# Editing an antibody Fv against a colicin E3/pyocin S6 family cytotoxin

Target, a bacterial colicin E3/pyocin S6 family cytotoxin: MAAVSVAAASGMVKDSSLSKMNGRDVYKEKNGYLFALDTQHGRFEMVNPKNGRHLGEFDFDFNKTKPADKNGSHDLKVR

Starting Fv, with heavy (H:) and light (L:) chains each numbered sequentially: VH: EVQLVESGGGLVQPGGSLRLSCAASGYTSDNYIMNWVRQAPGKGLEWMGWIDTDDSTTIYADSVKGRFTFSLDTSKSTAYLQMNSLRAEDTAVYYCAREGYDTHFDYWGQGTLVTVSS VL: DIQMTQSPSSLSASVGDRVTITCKASQNIIIILAWYQQKPGKAPKALIYSADSLESGVPYRFSGSGSGTDFTLTISSLQPEDFATYYCQQHYSEPDTFGQGTKVEIK

Predicted complex (target, then binder):
């Protein structure tokens, strides 16, 4: 519930197709960047919408908390 | 190793046309975004737009929309920039650049000079 | 459109100096900010992506920081090969825009 409120307050919209494809909640912000939700840890994983690559981890105040994981473990399927 | 090579630059009269090429090699994937960037002599960098090599979708900067066209020949791994109705202010070195991990430009060609002058 | 303002426009420095270049975005760009180095007659070379991530092969004396609207490129100990022009770029919102550049010259 807190995560849904943060997404709405930030102007992001849940993307149903990408959420289903990845088995987790995926939000899209106004310029198309993706934020995959980790409800257990209260974090977003920011992802490039064009290639699905992880760009970093963010808290719910949108402060970057970890750099991109280039090993692909946090990447999303986007096609 | 990824390489980008621009060609086709030269001297052209105002109102004229010119086609630039950007030949790509060393890619392990056929899907990438090719950007075009120009730099007037002694000036900064100006983004001109991109073409998606997967589906040929294009986006143009307002400064060139309607006059410049991006295209592809996928059989030659080559992107093209068709420039029409050229103006003196189009004088610049023209680069092609590939989007990298986070859509920044990680590989750039060497550039090709276009001079628009009477 | 998002304007990128670099400071300073130019600077003179000696080998071994710590150099700081700033870039300010007119709107929040999260971390979608890159830094490039360009030497005369050469194409730009990527240094930093995602505000603070070092491009492969770039010396560790280069570092980036910032988020939102205020970003910094730091060269911890200037080397002779670092005399160049540096550009920031936002690629968060199209059109992509570059800062006007910062020329780093030998004192």
């Amino acid at each position: 519930m807190a995560a849904v409120s943060v997404a709405a307050a930030s102007g992001m919209v849940k993307d149903s197709s990408l959420s289903k494809m990845n088995g987790r909640d995926v939000y899209k912000e106004k310029n198309g960047y993706l934020f995959a939700l980790d409800t257990q840890h209260g974090r977003f994983e920011m992802v490039n919408p064009k290639n699905g690559r992880h760009l970093g981890e963010f808290d719910f105040d949108f402060n970057k908390t970890k750099p991109a994981d280039k090993n692909g473990s946090h990447d999303l399927k986007v096609r | 190793e990824v390489q980008l090579v621009e060609s086709g630059g030269g001297l052209v009269q105002p109102g004229g046309s010119l086609r630039l090429s950007c030949a790509a090699s060393g890619y392990t994937s056929d899907n990438y975004i090719m950007n075009w960037v120009r730099q007037a002599p002694g000036k900064g960098l100006e983004w001109m737009g991109w073409i998606d090599t997967d589906d040929s979708t294009t986006i143009y900067a307002d400064s060139v929309k309607g006059r410049f066209t991006f295209s592809l020949d996928t059989s030659k791994s080559t992107a093209y920039l068709q420039m029409n109705s050229l103006r003196a202010e189009d004088t610049a070195v023209y680069y092609c650049a590939r989007e990298g991990y986070d859509t920044h430009f990680d590989y750039w060609g060497q550039g090709t000079l276009v001079t628009v002058s009477s | 459109d998002i304007q990128m303002t670099q400071s300073p426009s130019s600077l003179s420095a000696s080998v071994g100096d710590r150099v700081t270049i700033t870039c300010k975005a007119s709107q929040n760009i999260i971390i979608i900010l890159a830094w490039y180095q360009q030497k005369p007659g050469k194409a730009p070379k990527a240094l930093i992506y995602s505000a603070d991530s070092l491009e492969s092969g770039v010396p560790y004396r280069f570092s980036g920081s910032g988020s939102g609207t205020d970003f910094t490129l730091t060269i911890s100990s200037l080397q002779p090969e670092d005399f160049a022009t540096y550009y920031c770029q936002q690629h968060y919102s199209e059109p992509d825009t570059f800062g006007q550049g910062t020329k780093v010259e030998i004192k």

Every structure and binding outcome here comes from computation rather than experiment.

## Design 1

Q: Are H:Y101->M, L:I31->K, L:Y49->R and L:S93->A likely to hurt binding?

A: Yes, severely: no reliable complex is predicted. In the parent, H:Y101 in CDR-H3 lies against target R53, H54, L55 and K70, L:I31 meets F58 and K64, and L:Y49 hydrogen-bonds to K70. Placing positive charges near those lysines may contribute.

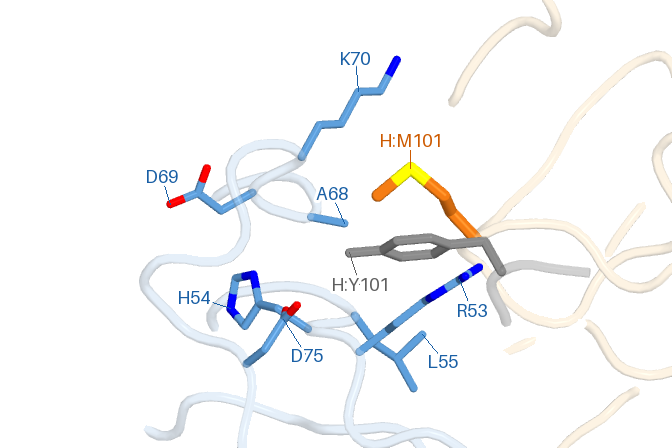
H:Y101->M near target R53, H54, L55 and K70, with the old side chain gray, the new orange and the target blue. The close-ups each come from a single predicted structure, whose polar contacts are dashed; the text counts only contacts that most of the models share.

## Design 2

Q: Do H:E99->Q and H:G100->F make the binder less effective?

A: Yes, predicted binding falls. Neutral glutamine loses the salt bridge from H:E99 to target K50, and phenylalanine finds no lasting partner. The H:D54 bridge to target R79 also disappears.

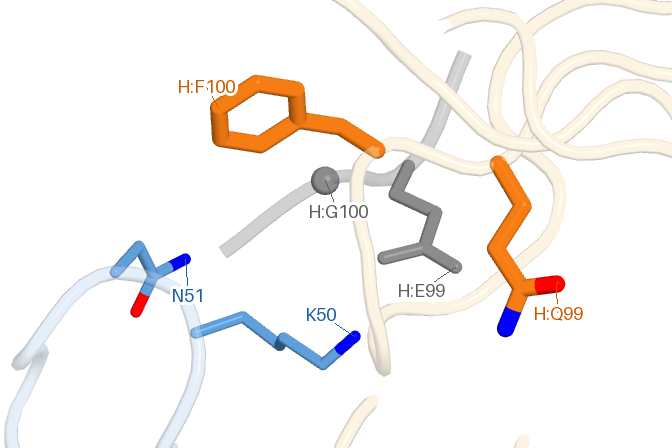
H:E99->Q and H:G100->F beside target K50 and N51.

## Design 3

Q: How should H:Y101->R, H:T103->L, L:I30->P and L:Y49->L rank against the parent?

A: Far below it, with no dependable pose predicted. Arginine may be repelled by target R53 and K70, and leucine cannot make L:Y49's hydrogen bond. Proline replaces a CDR-L1 residue that rested on target M46 and F58.

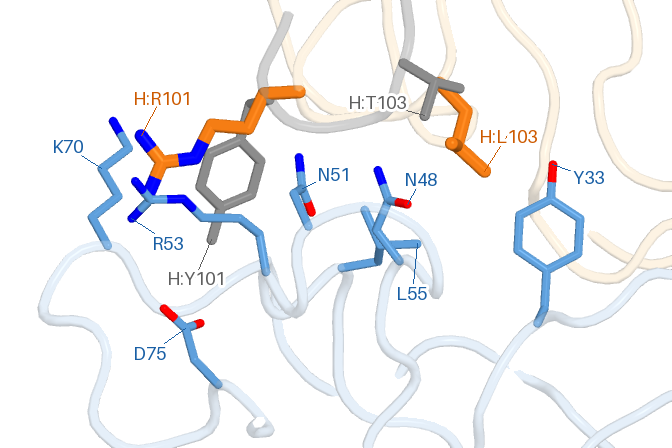
H:Y101->R and H:T103->L near target N48, R53 and K70.

## Design 4

Q: Can we order L:I30->K with L:Y92->V without worrying about binding?

A: No, predicted binding drops sharply and the pose becomes uncertain. L:Y92 in CDR-L3 hydrogen-bonds to target E29 and N31 and leans on Y33. Valine lacks its ring and hydroxyl, while lysine brings charge to a hydrophobic contact.

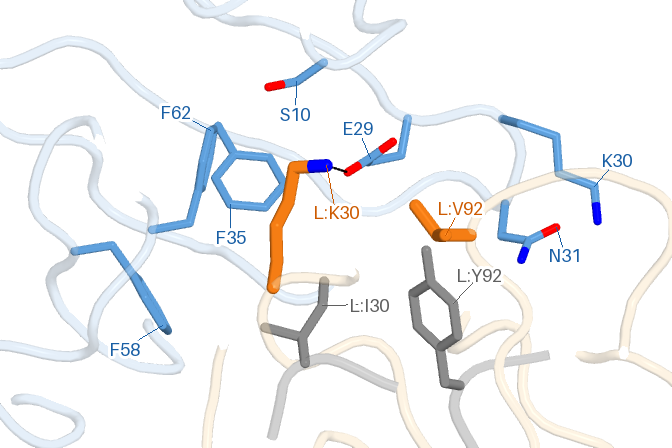
L:I30->K and L:Y92->V near target E29, N31, F35 and F58.

## Design 5

Q: Would H:N31->E and L:Y92->L harm the interaction?

A: Yes, greatly, and the modelled placement is unreliable. H:N31 only grazed target R79, so the likelier cause is leucine's inability to reproduce the tyrosine's hydrogen bonds.

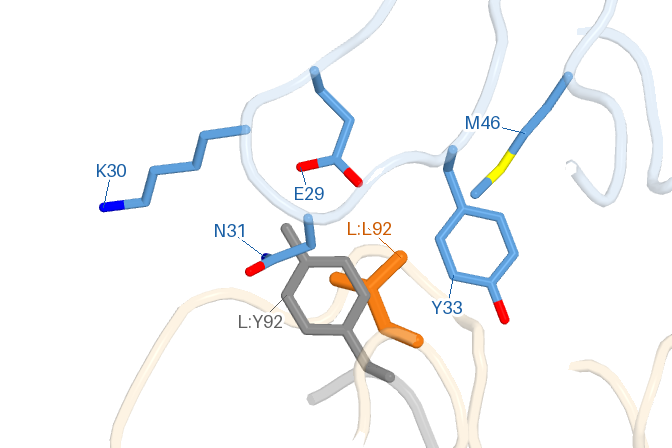
L:Y92->L near target E29, N31 and Y33.

## Design 6

Q: Is the binder less effective with H:I33->F, H:D102->T, L:S53->E and L:Y92->T?

A: Yes, it is predicted to be weaker. L:E53 gains a salt bridge to target K64, and H:F33 settles against K50. However, L:T92 only brushes target N31 and Y33, and losing the tyrosine's contacts may outweigh those gains.

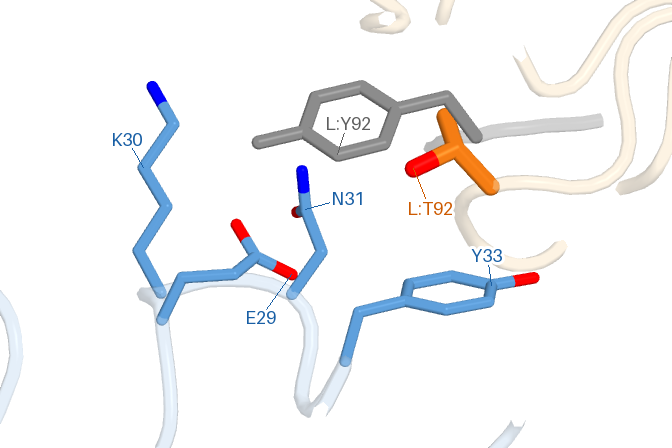
L:Y92->T beside target E29, N31 and Y33.

## Design 7

Q: Where does L:E94->D rank?

A: About level with the parent in the predictions, so it is not kept. This CDR-L3 glutamate hardly reached target K50, leaving little for the shorter aspartate to lose.

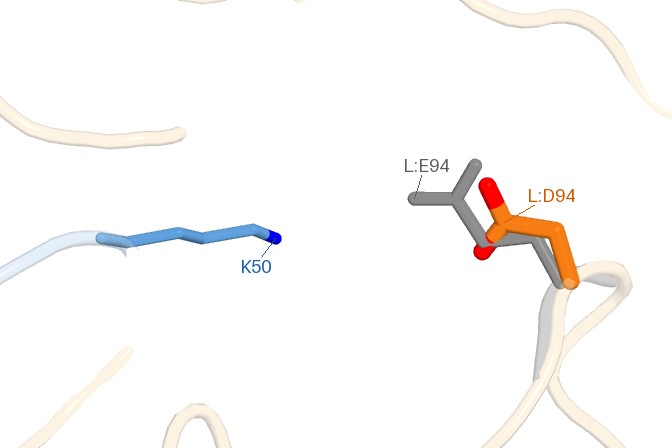
L:E94->D near target K50.

## Design 8

Q: Can we safely order L:I31->Q with L:Y92->H?

A: No, a large loss is predicted, with no trustworthy pose. Histidine retains a ring but may not reach tyrosine's partners, and glutamine puts a polar group beside target F58.

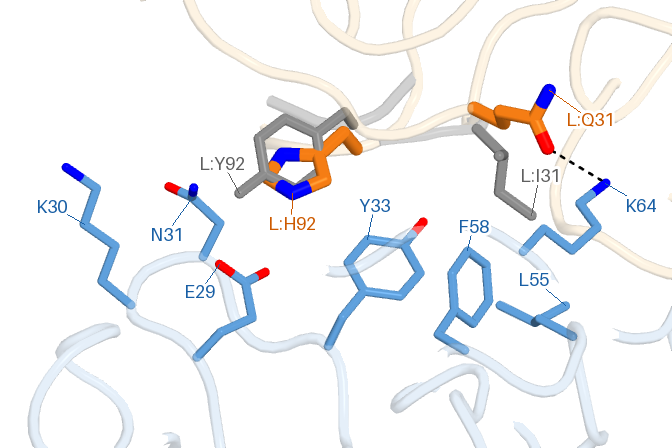
L:Y92->H and L:I31->Q near target E29, N31, Y33 and F58.

## Design 9

Q: Are L:H91->S and L:D96->Y likely to hurt?

A: No, they are predicted to help, and this becomes the parent. L:S91 keeps the hydrogen bond to target Y33, which uses the binder's backbone. L:Y96 reaches target K50 with a hydrogen bond where aspartate had no stable contact. That plausibly helps, even though H:Y101 loses its hold on target H54 and L55.

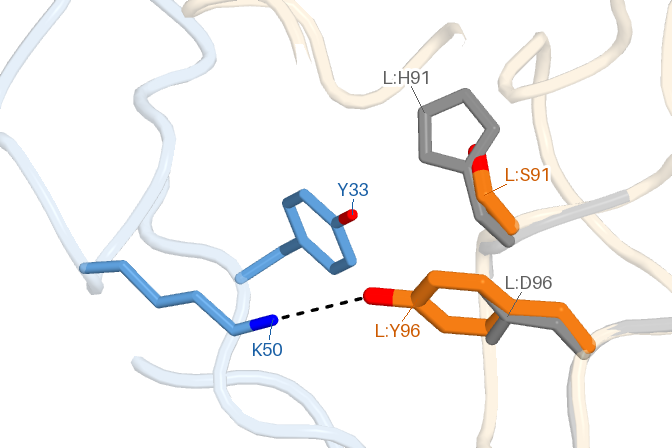
L:H91->S and L:D96->Y beside target Y33 and K50.

## Design 10

Q: Does H:Y101->D make the binder less effective?

A: No, predicted binding improves, and the edit is carried forward. Aspartate preserves the backbone hydrogen bonds to target N48 and N51, still lies against R53, and adds a salt bridge to it. With the ring's other contacts already gone, complementary charge seems the better use of this position.

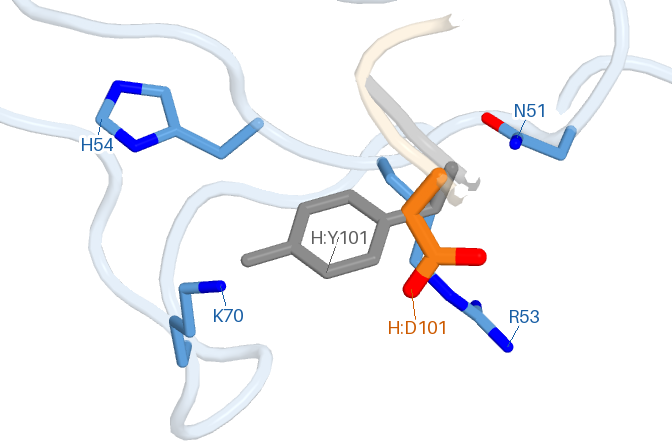
H:Y101->D near target N51, R53 and K70.

## Design 11

Q: How does H:T103->V compare with the parent?

A: It is predicted to be roughly equal, so the parent stays. Like threonine, this similarly shaped CDR-H3 residue skims target Y33 and N48, and it adds a faint touch on L55. Neighbouring H:D102 gains a salt bridge to target K70 without a clear benefit.

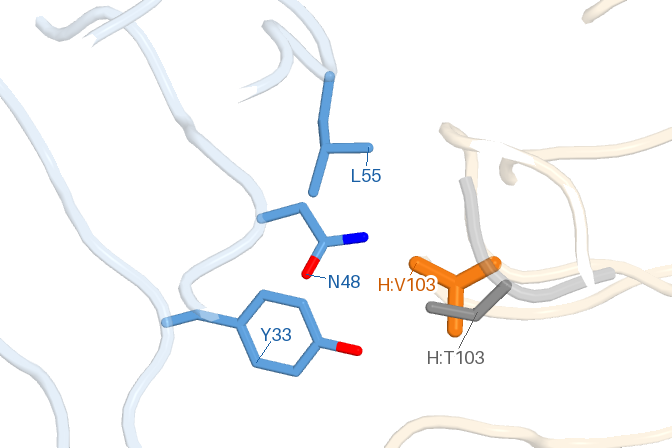
H:T103->V near target Y33, N48 and L55.

## Design 12

Q: Can we order H:D101->L, L:I31->Y, L:S93->E and L:Y96->W without risking binding?

A: No, the prediction is much worse and gives no credible pose. Leucine cannot form the salt bridge to target R53, and tryptophan lacks the hydroxyl that probably engaged K50. The other edits may also contribute.

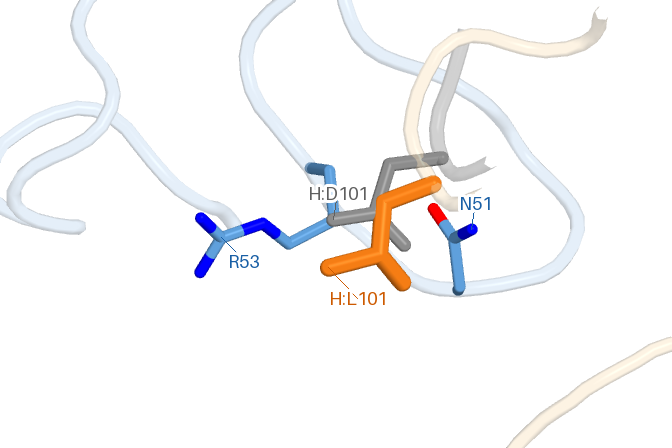
H:D101->L beside target N51 and R53.

## Design 13

Q: Should we expect harm from H:I33->T, H:E99->P, L:I30->Y and L:Y92->E?

A: Yes, a steep predicted loss, with the complex left uncertain. H:I33 and H:E99 both held target K50, and L:I30 nestled against F35, M46 and F58. Glutamate at L:92 may also repel target E29.

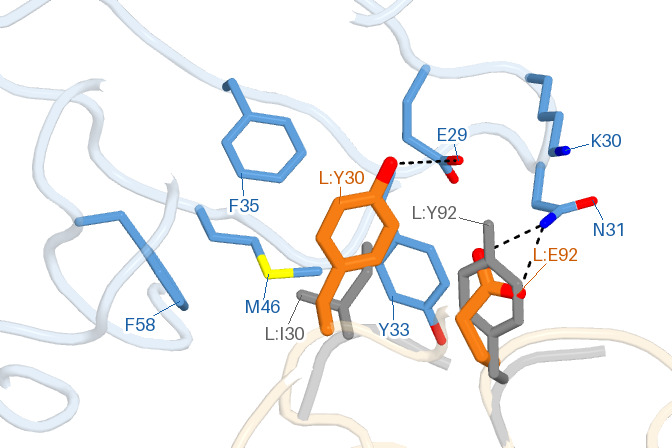
L:Y92->E and L:I30->Y near target E29, Y33, M46 and F58.

## Design 14

Q: Do H:D54->Y and H:T103->V weaken the binder?

A: No, they strengthen predicted binding, and both are kept. H:D54 in CDR-H2 no longer has a stable partner in the parent, whereas tyrosine lies against target R79, as aromatic rings often do with arginine. Valine alone made little difference on this same parent, so tyrosine probably supplies the gain.

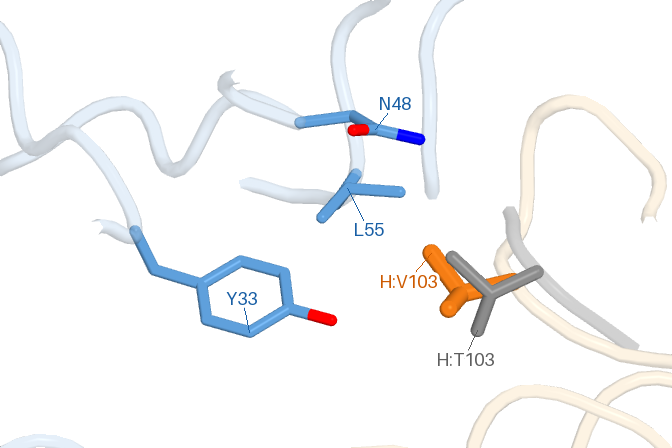
H:T103->V beside target Y33, N48 and L55.

## Design 15

Q: Where should H:D30->N with H:G100->S rank?

A: Level with the parent, by prediction, and neither is adopted here. Neither position holds the target before or after the edits.

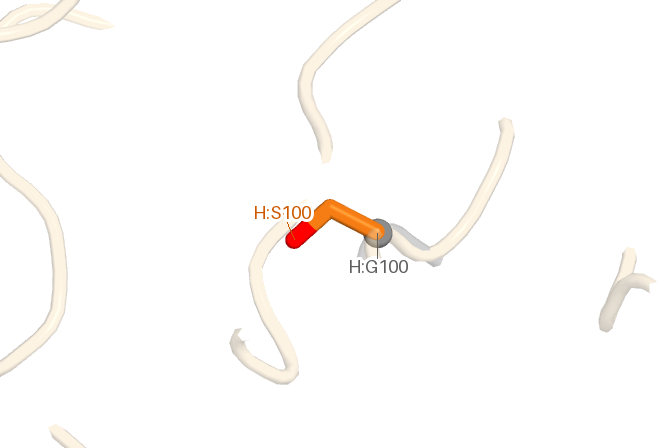
H:G100->S, with no target residue close enough to draw.

## Design 16

Q: Can we order H:S29->F and H:N31->D without losing binding?

A: Yes, predicted binding holds steady, and the parent remains. Both CDR-H1 replacements stay clear of lasting target contact, and only a glancing touch on R79 is lost.

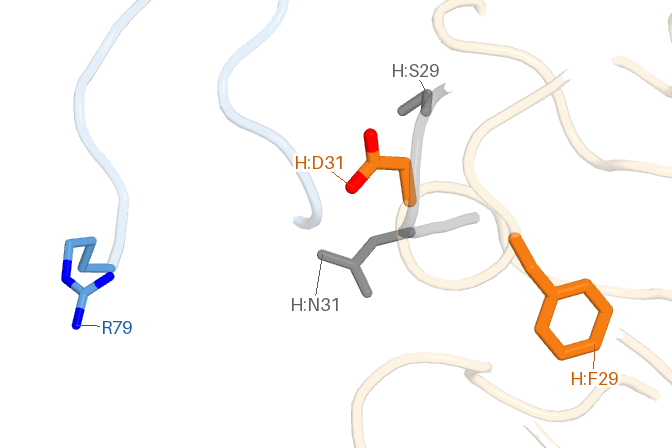
H:N31->D and H:S29->F near target R79.

## Design 17

Q: Are H:I33->V, H:G100->S, L:I31->A and L:S53->E likely to hurt?

A: No, they are expected to help, and all four enter the parent. H:V33 still meets target K50, and H:S100 grazes N48. L:A31 keeps target F58 but releases K64, which now forms a salt bridge with L:E53 in CDR-L2. L:S50 and L:S67 gain hydrogen bonds to target K64 and N63. The smaller alanine may make room for this network, though no edit is isolated.

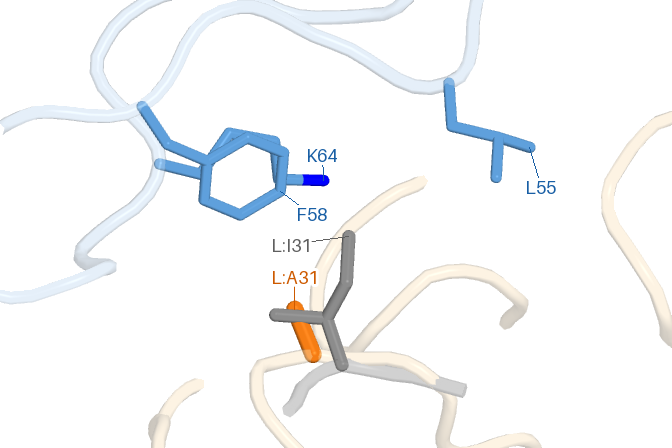
L:I31->A near target L55, F58 and K64.

## Design 18

Q: Do H:D101->S and L:S91->W leave the binder less effective?

A: Yes, predicted binding declines, so both are dropped. Serine loses the salt bridge to target R53 and the hydrogen bond to N51. Tryptophan retains the backbone bond to target Y33, but its bulk may shift the interface, as L:I30 loses M46 and L:A31 loses F58.

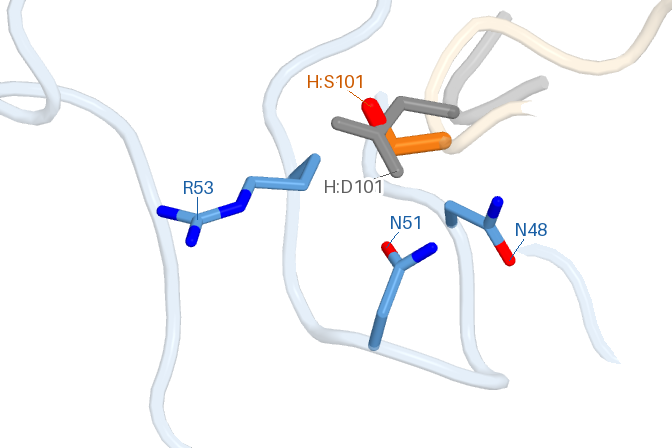
H:D101->S beside target N48, N51 and R53.

## The overall best

Design 17 is predicted to bind far better than the start, with a confidently modelled interface. It carries H:I33->V, H:D54->Y, H:G100->S, H:Y101->D, H:T103->V, L:I31->A, L:S53->E, L:H91->S and L:D96->Y.

Final sequence: VH: EVQLVESGGGLVQPGGSLRLSCAASGYTSDNYVMNWVRQAPGKGLEWMGWIDTYDSTTIYADSVKGRFTFSLDTSKSTAYLQMNSLRAEDTAVYYCARESDDVHFDYWGQGTLVTVSS VL: DIQMTQSPSSLSASVGDRVTITCKASQNIIAILAWYQQKPGKAPKALIYSADELESGVPYRFSGSGSGTDFTLTISSLQPEDFATYYCQQSYSEPYTFGQGTKVEIK

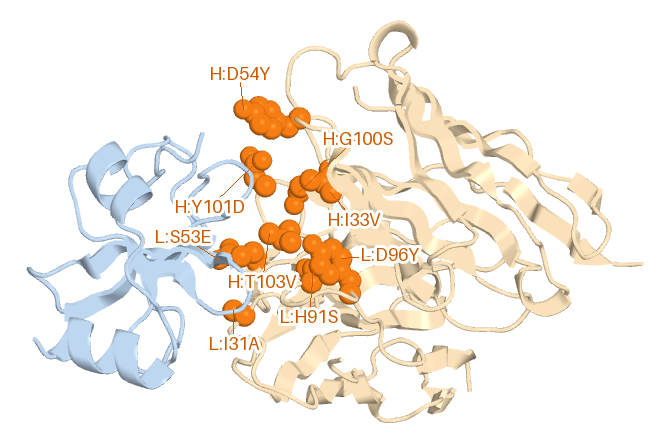
The final complex, with the target pale blue, the binder pale orange and side chains that differ from the start as orange spheres.

## What this target wants

The predictions favor acidic side chains facing the target's basic loops: H:E99 for K50, H:D101 for R53, H:D102 for K70, and L:D52 with L:E53 for K64. Aspartate at H:101 has the cleanest support, since it improved the prediction on its own.

They also favor tyrosine at L:92 against target E29, N31 and Y33, at L:96 for a hydrogen bond to K50, and at H:54 against R79. Modest hydrophobic residues at L:30, L:31 and L:32 suit the M46 and F58 patch, and serine suffices for the backbone bond at L:91.

The predictions discourage replacing L:Y92 or L:I30, removing the charge from H:E99 or H:D101, and adding positive residues near the target's lysines and arginines. Those warnings rest on combined edits, so individual blame is uncertain. The edits tried at H:29, H:30 and L:94, which make little or no contact, offer no clear predicted gain.